# Shaping a minibinder against a DUF1877 protein

Target, a DUF1877 domain-containing protein from Oceanospirillaceae: MSETFNLYVVDESLFPASLNGTDEEKYEWLVEKVTTESSLWETLELPTIGFMNSLEALGQIAGSKKFFAVLSYNNSPNNLLGDDPQISGSFGYFTAEMAKDAAMVLEGLQENIERYTDDCAQAVAENAPLSRDTLEYTFFKYLSALQEAASEGKAVAVIHE

Starting binder, 65 residues with three helices: MSEKSYQIRKAMNKIYKEIIAADDDDDELFKELEVEAEKLYNEADDDDIELKNMLGVLIRILKMD

Computed backbone of the complex, before any changes:
Amino acid sequence: MSETFNLYVVDESLFPASLNGTDEEKYEWLVEKVTTESSLWETLELPTIGFMNSLEALGQIAGSKKFFAVLSYNNSPNNLLGDDPQISGSFGYFTAEMAKDAAMVLEGLQENIERYTDDCAQAVAENAPLSRDTLEYTFFKYLSALQEAASEGKAVAVIHE
Amino acid sequence: MSEKSYQIRKAMNKIYKEIIAADDDDDELFKELEVEAEKLYNEADDDDIELKNMLGVLIRILKMD
């Protein structure tokens, strides 16, 4: 079983300050807007909970309980979606500033990832069901999208299927 | 989604927000959050594999040195 994350490089100006409707209606609107008016940059296909396991592993490498917050994006632009658990995990959003900041943090961690790849396999294998390749894949796919967005002064929208 | 699963997911999300807000050296708070996360893990239905796995990740994050 797998999960798909589609990372779109998105102009922040696409999104209104507010929307009417239920969270489901707003989610559908956001997905339509992003998929028709922005650029799909990266697609990740991960084992079930592979993203969360990757965040945990990166936190161990970084030595930080809070590392998940580097990729703990808003659940919508302009707080358009509420915190309904049925919806909130399916859409993610880095503002242009957040994308720039996250790219910088990941760039700083990149040397540790490359250096610790073999040692990381030993440390993580018992606590995380993901392969080292999946960890590096997740890391570099997110870094790629965030770097591109940062270079263009744009945001990143994440659609989780 | 069942009402139980819905409420557990809300509580799990709140714990993540509390981790972000906490001082990095507030070991007492992180231990309290760990206990809370373990309680949620035990409350989740055994056949809700995805939720159990998500809570497992949260517990392991809270147990980091």

The target site mixes nonpolar Met52, Phe68, Ala69 and Pro85 with charged Glu56, Lys65, Lys66 and Asp83. Every structure and effect on binding here comes from prediction, not laboratory testing. Each trial modifies the reference, the best design so far.

## Trial 1: Ala22→Glu, Asp24→Phe

Q: Do these binder loop substitutions hurt or help binding?

A: They are predicted to hurt. Phe24 trades a salt bridge with target Lys66 for packing against that lysine and Ala69. Binder residues 20 and 22 lose their backbone hydrogen bonds to Lys66, which the new contacts apparently cannot repay.

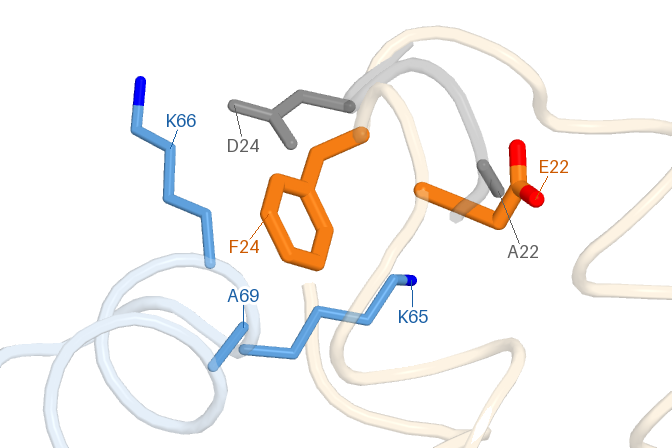
Ala22→Glu and Asp24→Phe near target Lys66 and Ala69, with old side chains gray, new ones orange and target residues blue. Here and below, any dashes link polar atoms that lie close in one sampled model; only those that persist from model to model count as bonds in the text.

## Trial 2: Arg60→Tyr, Leu62→Asp

Q: Does this pair in the binder's third helix compromise binding?

A: Yes, severely: the prediction finds no reliable placement. Binder Arg60 forms a salt bridge with target Glu56 that tyrosine cannot reproduce, though charging the peripheral position 62 may also matter.

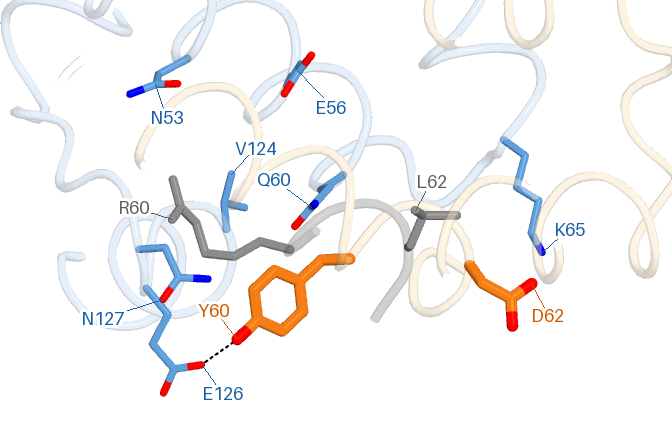
Arg60→Tyr and Leu62→Asp with target Glu56 and Lys65.

## Trial 3: Asp24→Ser, Leu62→Tyr

Q: Would these tighten or loosen the grip?

A: Loosen it, the model says. Ser24 exchanges the salt bridge to target Lys66 for a backbone hydrogen bond with Lys65, while Tyr62 finds no lasting partner. Binder residues 20 and 22 again lose their backbone bonds, a plausible cost.

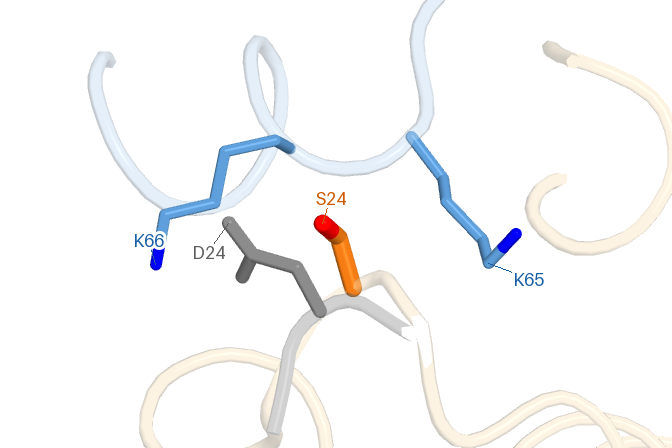
Asp24→Ser beside target Lys65 and Lys66.

## Trial 4: Ala22→Gly, Arg60→Thr, Leu62→Met

Q: Does this trio hurt or help?

A: It greatly hurts predicted binding, leaving the docking uncertain. Threonine lacks arginine's reach and charge toward target Glu56, and glycine may slacken the loop that holds target Lys66.

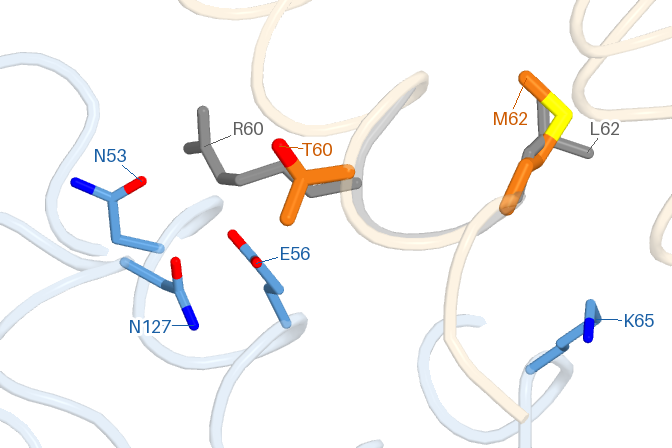
Arg60→Thr and Leu62→Met overlaid on the reference pose, near target Glu56 and Lys65.

## Trial 5: Asn13→Val, Arg60→Phe

Q: Is binding compromised relative to the reference?

A: Yes, badly, with no convincing complex predicted. Binder Asn13 only grazes target Ser88, so suspicion falls again on removing Arg60's salt bridge, though that change is not isolated.

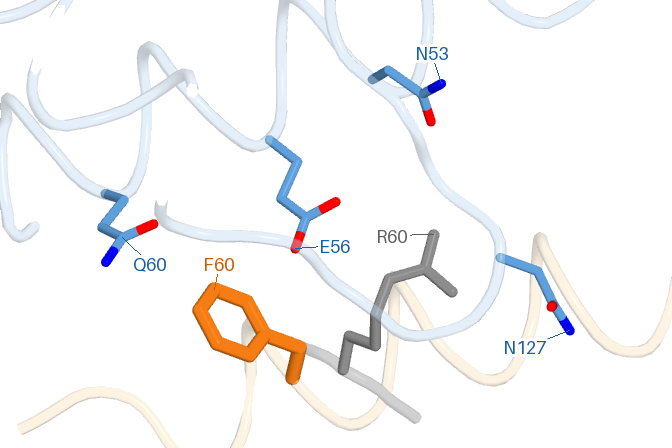
Arg60→Phe near target Glu56 and Gln60.

## Trial 6: Arg9→Phe, Ile20→Asp, Phe30→Asp

Q: Would the grip tighten or loosen?

A: The modelled grip loosens drastically, with no trustworthy arrangement. In the reference, Arg9 meets target Pro85, Ile20 covers target Phe68 and Ala69, and Phe30 rests against target Lys65. Short, charged aspartates probably suit such packing poorly.

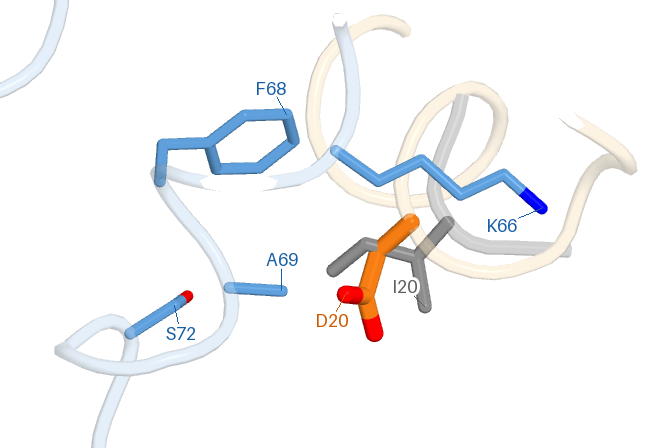
Ile20→Asp overlaid on the reference pose, near target Phe68 and Ala69.

## Trial 7: Tyr6→Val, Ile61→Arg

Q: Do these substitutions help or hurt?

A: They hurt greatly, and the model cannot settle the binder in place. Tyr6 ordinarily meets target Pro85, and Ile61 nestles against target Glu56 and Lys65. A long, positive arginine may fit badly beside that lysine.

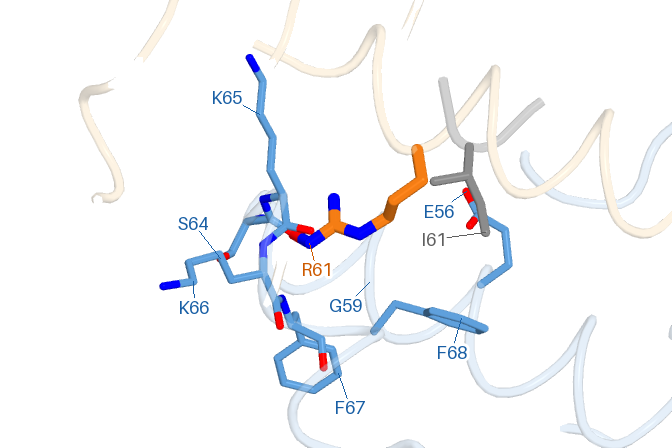
Ile61→Arg among target Glu56, Lys65 and Phe68.

## Trial 8: Tyr6→Val, Gln7→Glu

Q: Does this first-helix pair compromise binding?

A: No, it is a predicted improvement and becomes the reference. Val6 keeps tyrosine's contact with target Pro85, and neither residue at 7 steadily engages the target, so contacts do not explain the gain. Valine's acceptance here implicates Arg61 in the previous trial.

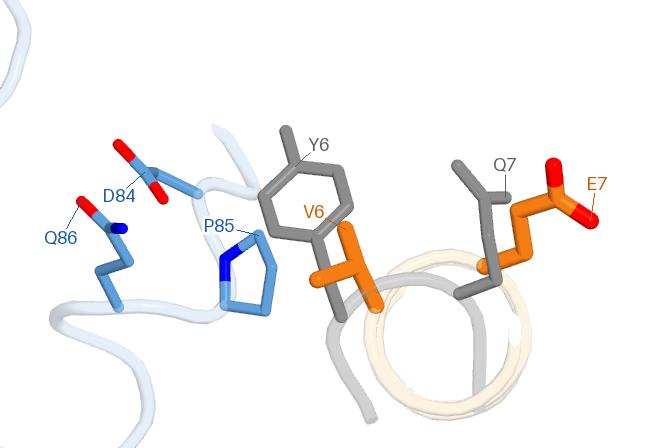
Tyr6→Val and Gln7→Glu with target Asp84, Pro85 and Gln86.

## Trial 9: Lys10→Val, Tyr16→Ile

Q: Would these branched side chains tighten or loosen the hold?

A: Loosen it sharply, by prediction. Positions 10 and 16 still meet target Pro85 and Phe68 respectively, but binder Met64 stops packing against target Lys65. Isoleucine may be a poor replacement for a broad ring against Phe68.

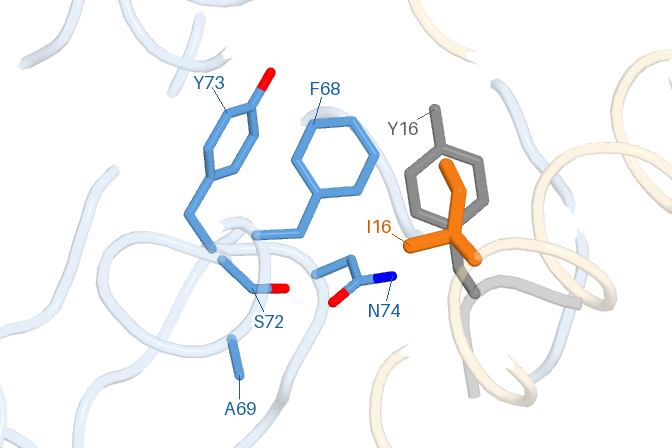
Tyr16→Ile near target Phe68, Ala69 and Tyr73.

## Trial 10: Ile61→Leu, Leu62→Gln

Q: Does changing these neighbours hurt or help?

A: It hurts computed binding greatly. Leu61 retains target Glu56 and Phe68 but swaps Lys65 for Gly59, and binder Met64 loses its backbone bond to that lysine. Gln62 stays peripheral, suggesting that isoleucine's exact shape matters.

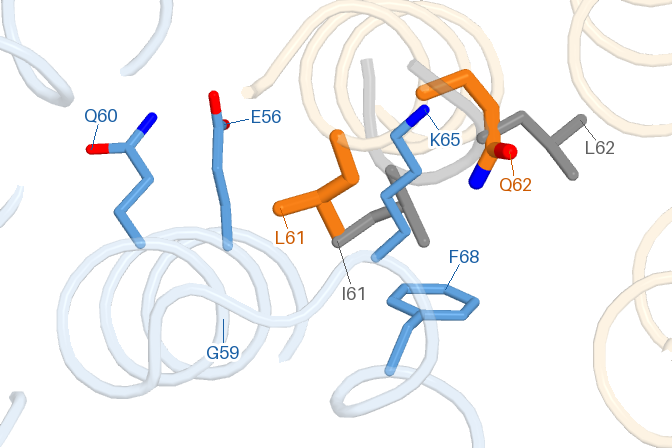
Ile61→Leu and Leu62→Gln with target Glu56, Gly59, Lys65 and Phe68.

## Trial 11: Val6→Tyr, Tyr16→Phe

Q: Do these compromise binding?

A: No, the prediction improves, and both carry forward. Restored Tyr6 spreads from target Pro85 onto Asp84 and Gln86. Phe16 keeps target Phe68 and adds Met52, nonpolar company that may suit a ring without a hydroxyl. Either substitution could be responsible.

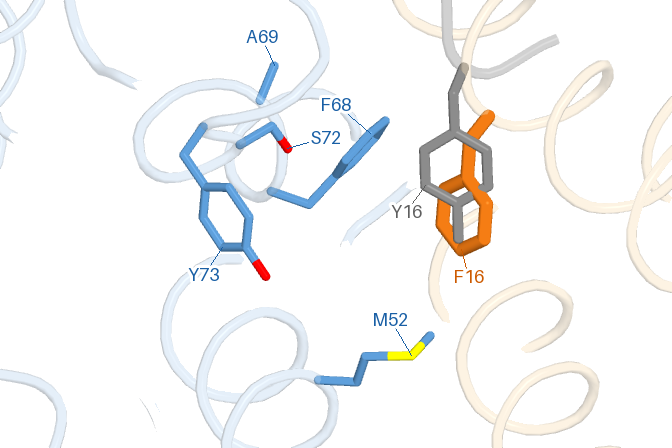
Tyr16→Phe beside target Met52 and Phe68.

## Trial 12: Phe16→Glu, Asp24→Glu

Q: Would two glutamates tighten or loosen the grip?

A: The expected grip is far looser. Glu16 loses target Met52 and puts charge against Phe68, which binder Ile19 no longer contacts. That mismatch is a likely cause, although Glu24 also trades the salt bridge for a hydrogen bond to target Ser64.

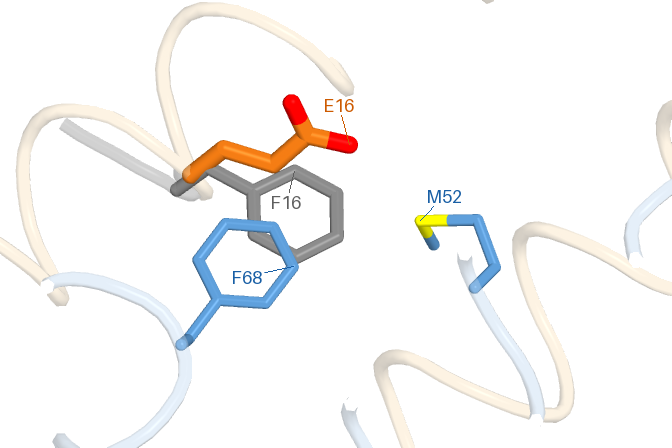
Phe16→Glu beside target Met52 and Phe68.

## Trial 13: Lys10→Ile, Leu62→Val

Q: Does this pair hurt or help?

A: Neither: predicted binding is about the same, and the reference stays. Ile10 turns a glancing contact with target Pro85 into packing, while Val62, like leucine, only brushes target Lys65. This tolerance hints that positions 16 and 61 drive the losses in trials 9 and 10.

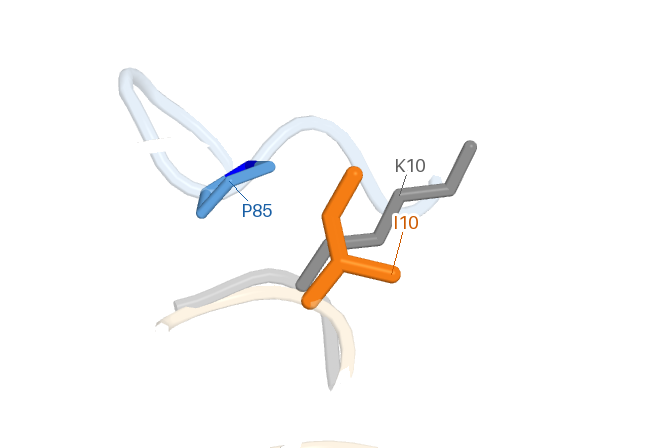
Lys10→Ile beside target Pro85.

## Trial 14: Asp23→Pro, Met54→Asn

Q: Is binding compromised here?

A: No, it improves in the model, giving a new reference. Position 23 still skims target Lys66, and 54 still meets target Met52. Nearby, binder Asn53 gains a hydrogen bond to the target's own Asn53, and binder Val57 reaches target Glu56. Those contacts, or a loop stiffened by proline, may contribute.

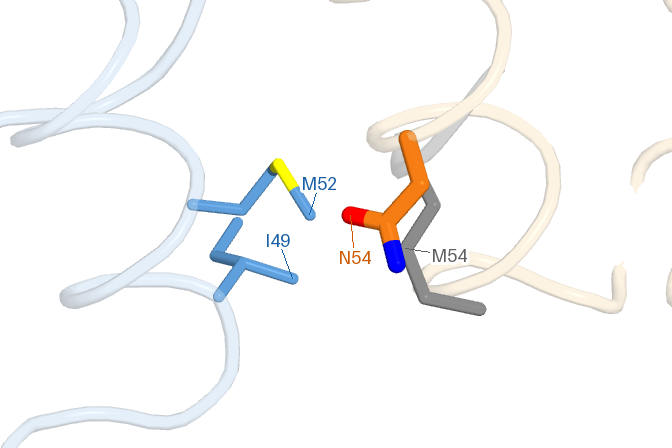
Met54→Asn near target Ile49 and Met52.

## Trial 15: Asp24→Glu, Phe30→His, Val57→Ser

Q: Would these tighten or loosen the hold?

A: Tighten it, by prediction, and all three are kept. As the binder shifts, Ser57 gives up target Met52 and hydrogen-bonds to target Asn53 and Glu56. Glu24 replaces its salt bridge with hydrogen bonds to target Ser64 and the backbone of Lys65 and Lys66. His30 maintains packing against target Lys65. The new polar bonds plausibly outweigh those losses, and Glu24's presence here points to Glu16 as trial 12's problem.

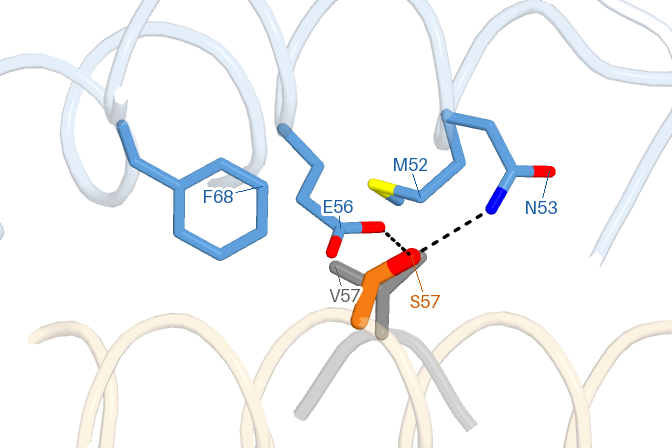
Val57→Ser near target Met52, Asn53 and Glu56.

## Trial 16: Arg9→Ile, Phe16→Leu, Ile19→Arg

Q: Do these first-helix substitutions hurt or help?

A: They hurt greatly, with no dependable complex predicted. In the reference, Arg9 meets target Pro85, Phe16 spans target Phe68, Ala69, Ser72 and Tyr73, and Ile19 lies against target Lys65 and Ala69. Leucine may underfill the ring's space, and Lys65 may repel Arg19.

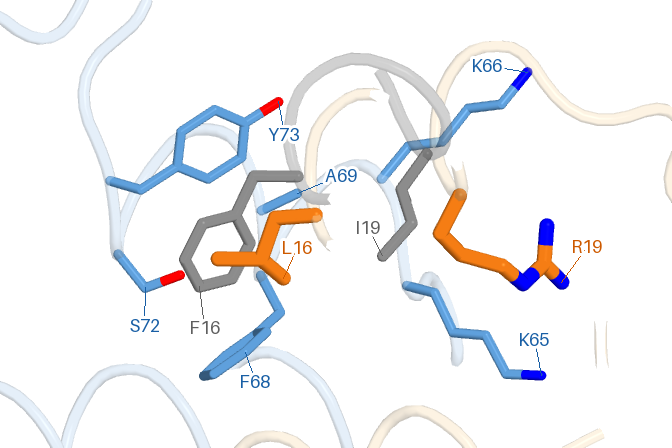
Phe16→Leu and Ile19→Arg with target Lys65, Phe68, Ala69 and Tyr73.

## What the target wants

The best design, from trial 15, is predicted to bind far better than the start: MSEKSYEIRKAMNKIFKEIIAAPEDDDELHKELEVEAEKLYNEADDDDIELKNNLGSLIRILKMD

It carries Gln7→Glu, Tyr16→Phe, Asp23→Pro, Asp24→Glu, Phe30→His, Met54→Asn and Val57→Ser.

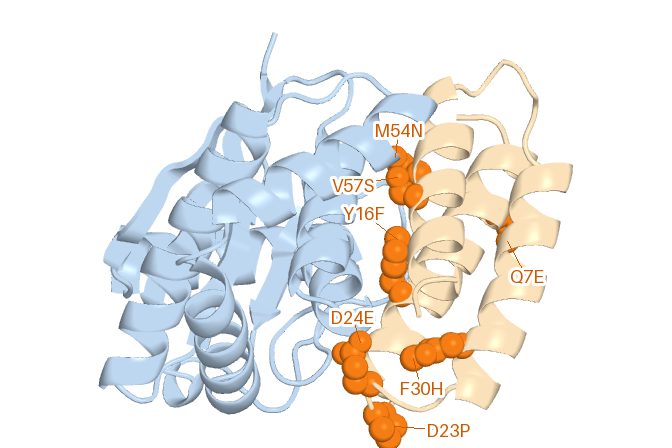
The final complex, with the target pale blue, the binder pale orange and side chains differing from the start as orange spheres.

Because the substitutions come in groups, individual preferences are inferences. The predictions favor a nonpolar centre around target Phe68 and Ala69, with an aromatic ring at binder position 16 and isoleucines at 19, 20 and 61. Around it, they favor polar anchors: binder Arg60 and Ser57 at target Glu56, binder Lys17 at target Asp83, and an acidic residue 24 plus backbone bonds from 20 and 22 along target Ser64 to Lys66. Binder Tyr6 and Arg9 cover target Pro85, though position 6 also accepts valine.

The predictions argue against removing Arg60, reshaping Ile61, losing the ring at 16, disturbing the loop's backbone bonds or putting charge into the nonpolar centre.